Mutating a minibinder against a hemerythrin-like protein

The target is a hemerythrin-like domain-containing protein from Alphaproteobacteria.

Target sequence: MHIHPTDGGAEGDSPVSELISTFFKAKQDQLSLCDQLEDIADSLPDRVNRQKCLYAAAALAPMIRRTHTFEEEVLFPKLAGLMGSDPLGPKALERFRFEHCEDECFAEELTEALLDLGRGRENINVEATAYMLRGFFEALRRHIAAEQEIVQRYAH

Starting binder sequence: SDDDEYEIRLRFLRRFLKLIKKFPERGGRPDPELWRRLEEFMAYMRAYFHPRQFRAFLRYLLRAAR

Structure prediction before any mutation:
């Protein structure tokens, strides 16, 4: 790390420092899930790994909801306190709360599609399923990047 | 194909209706842009799809909104 240490352990003891660490860890987990969903989309129609679909279906909604709860109940209130009078900060948080609802609704629908794939259901619309997978992980990647930018801007 | 496009739009509509219900329940403020997007989408669906398909969409919408 090229940044000079500040007072040794102060950063490690800070509740904000721990919240930021938790945030970035959660985002890495979400990005890993995006990579797995992209692999599933790329495997359609003929190379589907059913176990991967079932694991993704089980992991998706709980991971999304846990992260959103942490952000909305713990992280965002702390960030709001750090934003001062900057009107762009609160607008970004409102945007993220809306995107959380979008992603949760999307995750519910995608979970059912992933279960259909993992269970080998007949007559799956492969094109619509691939489109849905790509729409979800592309939107989630954009959401993550936007949140990381805001956290980096205000969480000093 | 037309069947693929129909399914893609139906899945999008289903998610959109869930969002319209969920966001206010979570304390979100009414968003005029959200309602405008719904009106435009419904106009597109009515103009683009056969009346039987549109009525099936409408029936689905009413069930999803409950």
């Amino acid at each position: 790390m090229h940044i000079h240490p500040t007072d040794g352990g102060a950063e490690g003891d800070s509740p904000v420092s721990e919240l930021i660490s938790t945030f970035f860890k959660a985002k890495q987990d979400q990005l890993s899930l995006c990579d797995q969903l992209e692999d599933i989309a790329d495997s359609l129609p003929d190379r589907v790994n059913r176990q991967k679909c079932l694991y993704a279906a089980a992991a998706l909604a709980p991971m999304i909801r846990r992260t959103h709860t942490f952000e909305e109940e713990v992280l965002f209130p702390k960030l709001a306190g750090l934003m001062g009078s900057d009107p762009l900060g609160p607008k970004a948080l409102e945007r993220f709360r809306f995107e959380h609802c979008e992603d949760e609704c999307f995750a519910e629908e995608l979970t059912e599609a992933l279960l259909d794939l993992g269970r080998g259901r007949e007559n799956i619309n492969v094109e619509a399923t691939a489109y849905m997978l790509r729409g979800f992980f592309e939107a989630l990647r954009r959401h993550i990047a936007a949140e990381q930018e805001i956290v980096q801007r205000y969480a000093h | 194909s037309d069947d693929d496009e129909y399914e893609i739009r139906l899945r999008f509509l289903r998610r959109f209706l869930k969002l319209i219900k969920k966001f206010p329940e979570r304390g979100g403020r009414p968003d005029p842009e959200l309602w405008r997007r719904l009106e435009e989408f419904m106009a597109y669906m009515r103009a683009y799809f056969h009346p039987r398909q549109f009525r099936a969409f409408l029936r689905y919408l009413l069930r999803a909104a409950r």

All structures and binding outcomes here come from computation, not from experiment.

1. What do K18L, L19F and K22L do in the binder's first helix? They are predicted to weaken binding sharply. In the parent, here the starting design, K18 forms salt bridges with target E108 and E109, K22 does so with E104 and E108, and L19 lies against F98, C101 and E102. The variant has no reliable pose, but leucine cannot pair with glutamate, so lost charge attraction is a plausible cause. The parent stays.

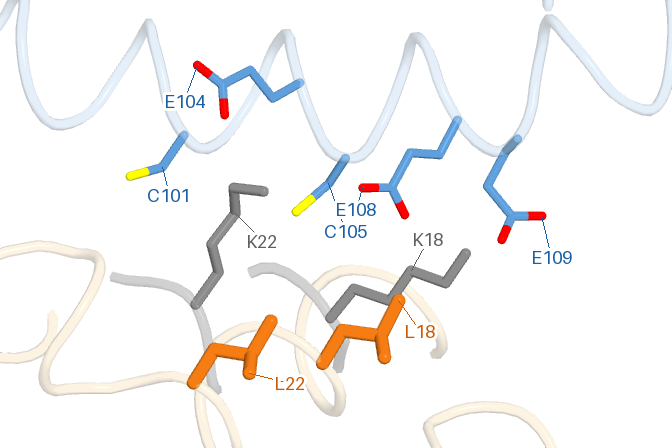
K22L and K18L are overlaid on the parent's pose near target E104, E108 and E109, with old side chains gray, new ones orange and target residues blue. Each close-up shows one of several predicted models, with close polar atoms joined by dashes; only those that persist from model to model count as bonds in the text.

2. How does the binder fare with E7L, R14G, R15F and R26K? The predicted effect is strongly negative, with no dependable placement on the target. The parent's E7 rests on target N125 and A128, R14 pairs with E109, R15 touches F106 and E109, and R26 pairs with E72 and E104. Removing positive charge near E109 may hurt, and glycine tends to loosen helices. The mutations are dropped.

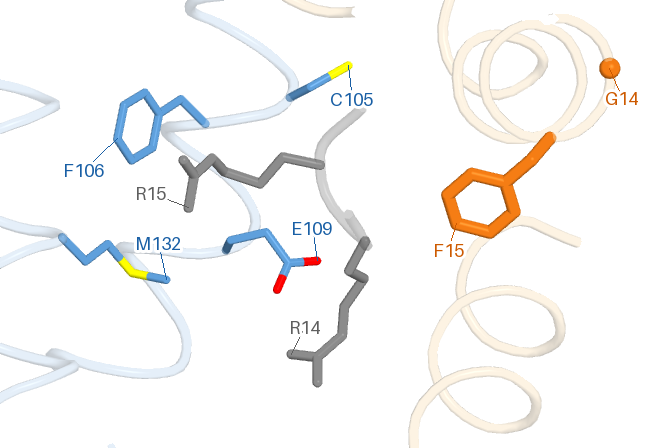
R15F and R14G are overlaid on the parent's pose beside target F106 and E109.

3. What follows from D4V, L19I, F23L and R26K? This variant is a poorer predicted binder and is set aside. V4 gains contact with target A128 but cannot keep the hydrogen bond to N125. I19 shifts away from F98 and C101, touching E102 and C105. L23 still meets F98 and C101, and K26 preserves the salt bridges to E72 and E104. Binder K18 also loses its pairing with E108, so several small losses may add up.

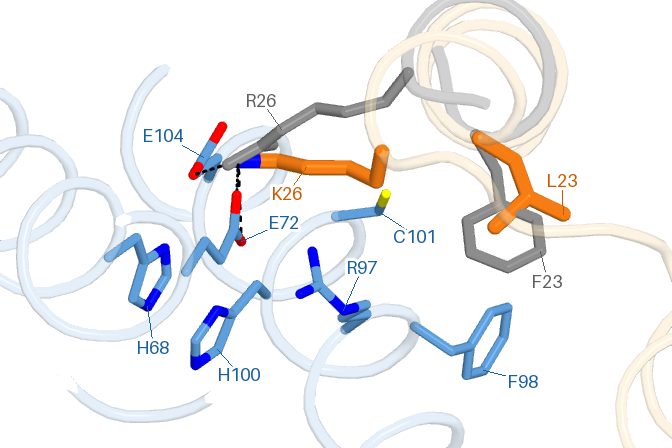
R26K and F23L appear with target E72, F98, C101 and E104.

4. What happens with E7F, R11Y, R15Y and K22H in the first helix? They are predicted to destabilize the complex severely, and the parent stands. Its R11 lies on target A128 and M132 and hydrogen-bonds to T129. The new contacts are uncertain, but rings replace flexible, charged side chains throughout. Histidine is mostly neutral, so it probably substitutes poorly for K22 beside target E104 and E108.

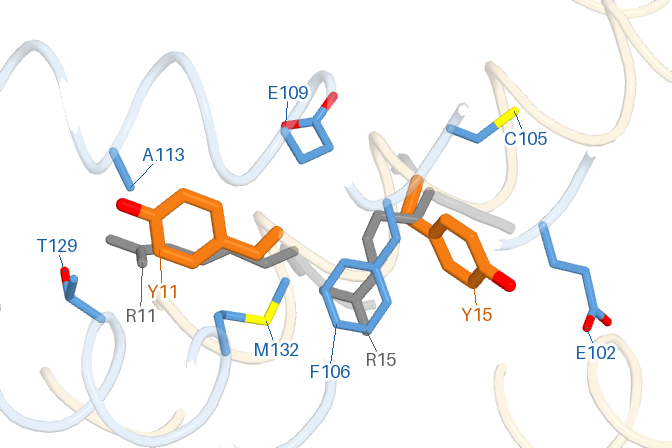
R11Y and R15Y are shown near target F106, E109, T129 and M132.

5. How do F23I and R26L combine with R37N in the second helix? Together they make a far poorer predicted binder, which has no convincing pose and is discarded. The parent's F23 sits against target F98 and C101, while R37 only grazes E102. Isoleucine lacks the broad aromatic face of F23, and leucine cannot reproduce the salt bridges from R26 to target E72 and E104. Either loss could matter.

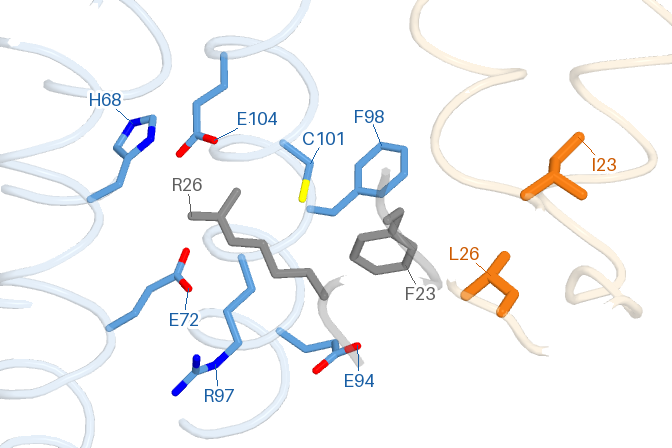
R26L and F23I are overlaid on the parent's pose near target E72, F98 and E104.

6. What is the effect of I8W, R15H and K18M? Predicted binding weakens greatly, so the parent is kept. Its I8 nestles against target A128 and Y131, where tryptophan may be too bulky. The other mutations remove positive charge near target E109. Without a trustworthy model of the bound variant, crowding and charge cannot be told apart.

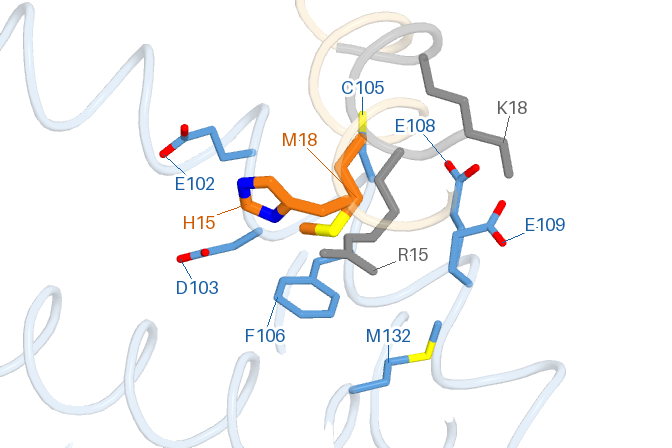
R15H and K18M are overlaid on the parent's pose beside target F106, E108 and E109.

7. What comes of D3N, D4E, R11K and R15L? The complex is predicted to be much less stable, and none is retained. In the parent, D3 just brushes target N125 and D4 hydrogen-bonds to it. D4E and R11K conserve charge but alter reach, while R15L removes charge beside target E109. No firm pose emerges to show which change is responsible.

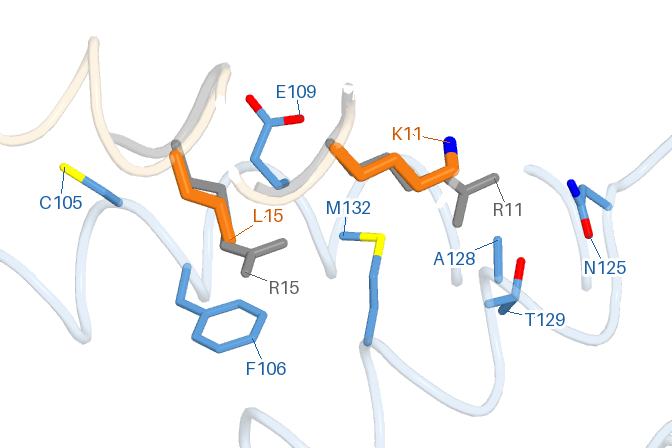
R11K and R15L are drawn with target F106, E109, T129 and M132.

8. How does the binder respond to I8M, R11W, K18Q and K22R? The predicted effect is heavily negative, the bound arrangement is unresolved, and the parent remains. R22 could in principle still pair with target E104 and E108, but Q18 cannot form the parent's salt bridges. Tryptophan also puts a rigid ring where R11 lay along target A128 and M132, possibly disturbing the fit.

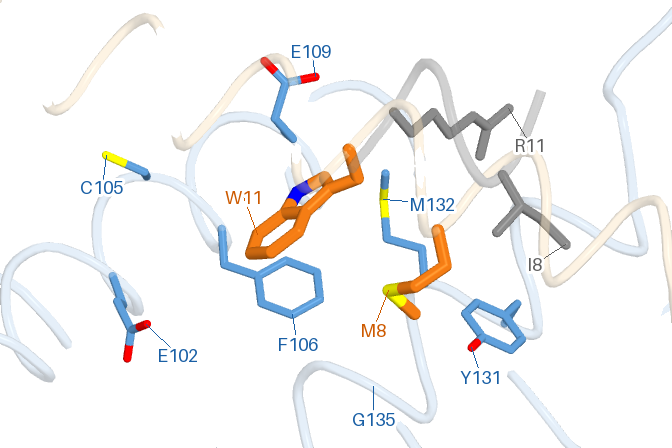
R11W and I8M are overlaid on the parent's pose near target Y131 and M132.

9. What do D3E, D4N and R15Q change? They are predicted to weaken binding substantially and are not kept. E3 makes no lasting contact, while N4 retains the hydrogen bond to target N125 and adds one to E127. Q15 keeps F106 but trades E109 for C105. Elsewhere, binder F12 gains target F106 and Y131, while R11 leaves A128 and K22 leaves C101. Losing arginine near E109 may be costly, though these mixed changes do not clearly explain so large a drop.

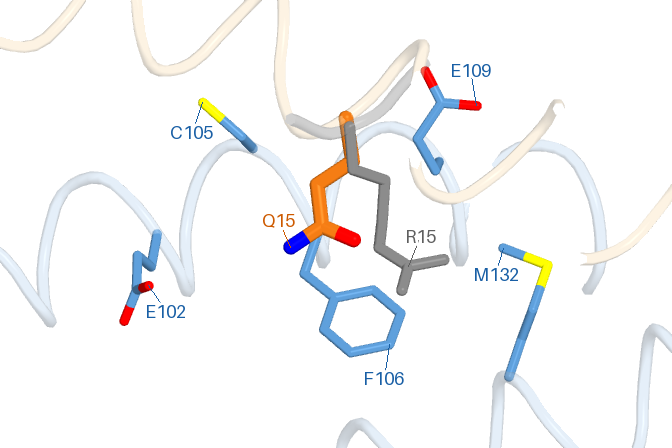
R15Q is shown among target C105, F106 and E109.

10. What about R14A, F23L, L34A and L58V, spread over all three helices? The variant is a much poorer predicted binder, lacks a credible pose and is rejected. Alanine cannot make the salt bridge from R14 to target E109. The parent's F23 and L34 both touch target F98, so shrinking them may leave that ring poorly covered. L58 has no persistent target contact.

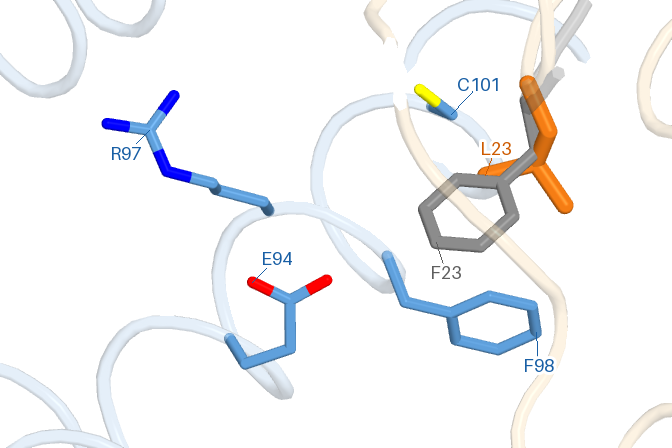
F23L is shown beside target R97, F98 and C101.

11. Where do D3T, R11V, K18R and R26N lead? Predicted binding falls steeply, and the parent carries on. No pose can be trusted, but the chemistry offers clues. Valine is much shorter than R11 and cannot replace its contacts across target A128, T129 and M132. Asparagine has neither the length nor the charge with which R26 reaches target E72 and E104.

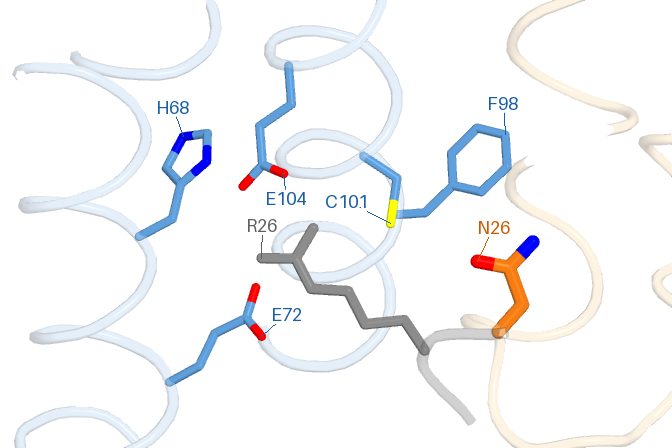
R26N is overlaid on the parent's pose near target E72 and E104.

12. How do R15E, F23W, R26K and L34W play out? They are predicted to destabilize the complex markedly and are left behind. R15E places a negative charge where the parent touches target E109, which invites repulsion. The tryptophans both replace residues that meet target F98 and might crowd it. These remain inferences, since the variant finds no well-defined position.

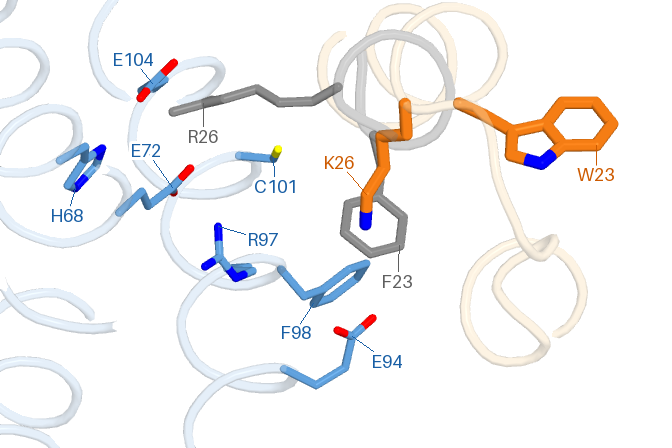
R26K and F23W are overlaid on the parent's pose with target E72, F98 and E104.

13. What results from E7T, R11M and R26Y? The predicted effect is again very negative, leaving the parent in place. Methionine could mimic the nonpolar stem of R11 against target M132, but not its charged tip. Tyrosine might hydrogen-bond to target E72 or E104, yet cannot form the salt bridges of R26. The modelled pose is too uncertain to confirm either idea.

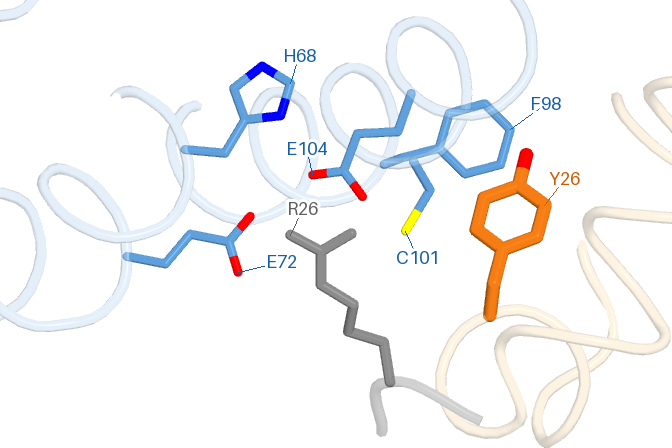
R26Y is overlaid on the parent's pose beside target E72, C101 and E104.

14. What does the set D3W, R11I and R26M do? It yields a far weaker predicted binder with no settled pose, and is not adopted. The parent's D3 hardly reaches the target, so the arginines are the likelier suspects. Methionine offers length without charge beside target E72 and E104, and isoleucine offers neither at position 11.

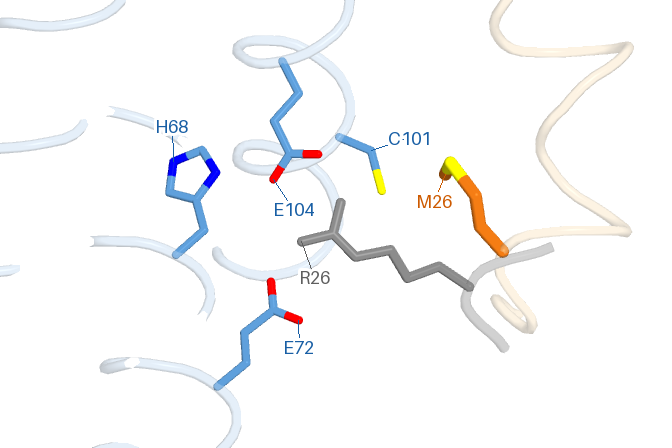
R26M is overlaid on the parent's pose near target H68, E72 and E104.

15. What happens with D4T, L19T, L34Y and F41R? They are predicted to strengthen binding, and this variant becomes the parent. T4 keeps the hydrogen bond to target N125, adds one to E127 and touches A128. T19 retains leucine's contacts with F98, C101 and E102, Y34 stays on F98, and R41 has no consistent contact. Binder R11 moves from target A128 and T129 into a salt bridge with E109, R14 stops packing there, and E7 gains a hydrogen bond to N125. The added polar contacts may explain the gain, but no mutation can be credited alone.

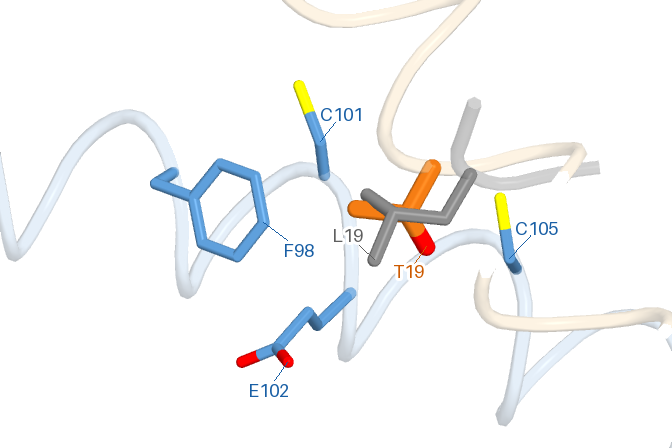
L19T is shown with target F98, C101, E102 and C105.

16. How do R26K, D31S in the loop, and R37L affect this parent? The predicted effect is positive, and all three are carried forward. K26 maintains the salt bridges to target E72 and E104. Neither D31 nor R37 held a steady contact, whereas S31 hydrogen-bonds to target E94 and L37 packs against R95 and F98. Binder K22 also gains a salt bridge to E108, although I20 leaves F98 and F23 leaves E94 and R97. Removing like charges near target E94 and R95 plausibly helps the loop and second helix settle.

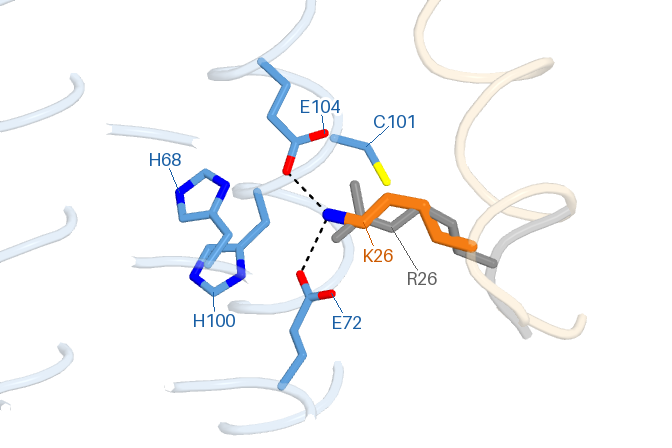
R26K is shown near target E72, C101 and E104.

17. What do F23L, E33F and L58V bring? They are predicted to weaken binding considerably, so the parent is retained. L23 touches target F98 and C101 as phenylalanine did, but with less surface. Position 33 moves from target E94 to K91 and R95, and position 58 still has no regular contact. Binder K22 loses its salt bridge to E108, though R36 escapes a like-charge approach to R95. The contacts only partly account for the size of the loss.

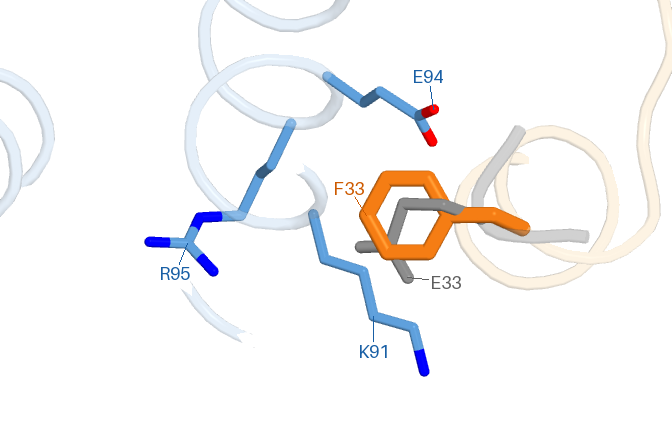
F33, introduced by E33F, is shown with target K91, E94 and R95.

The best design overall is variant 16, which carries D4T, L19T, R26K, D31S, L34Y, R37L and F41R. It has a confidently modelled interface and is a far better predicted binder than the starting design.

Final binder sequence: SDDTEYEIRLRFLRRFLKTIKKFPEKGGRPSPEYWRLLEERMAYMRAYFHPRQFRAFLRYLLRAAR

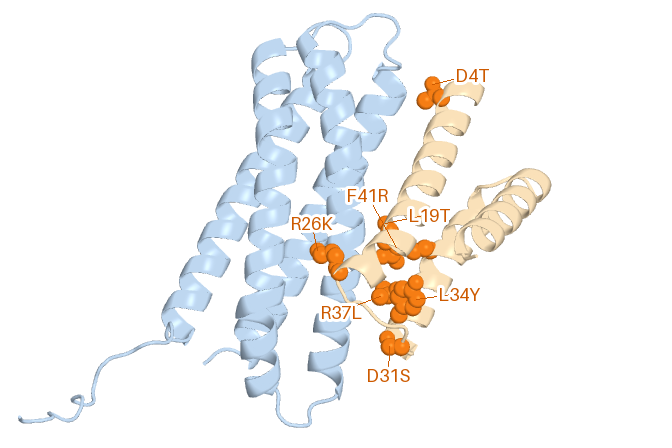
The whole final complex shows the target in pale blue, the binder in pale orange and the side chains that differ from the start as orange spheres.

What does this target want from a binder? Because mutations always came in groups, the lessons are patterns rather than isolated effects. The predictions favor long, positive side chains facing its glutamates. In the final design, binder R11 and R15 pair with target E109, K22 with E104 and E108, K26 with E72 and E104, and R41 now with E102. Position 26 accommodates lysine or arginine.

They also favor covering target F98, here with binder T19, F23, Y34, L37, L38 and R41. At the edges, small hydroxyl side chains suit binder positions 4 and 31, hydrogen-bonding to target N125 and E94, while I8 rests on A128 and Y131.

The changes to avoid are replacing binder R11, R15, K22 or F23, and removing the charge at position 26. Every variant that did so is a poorer predicted binder than its parent.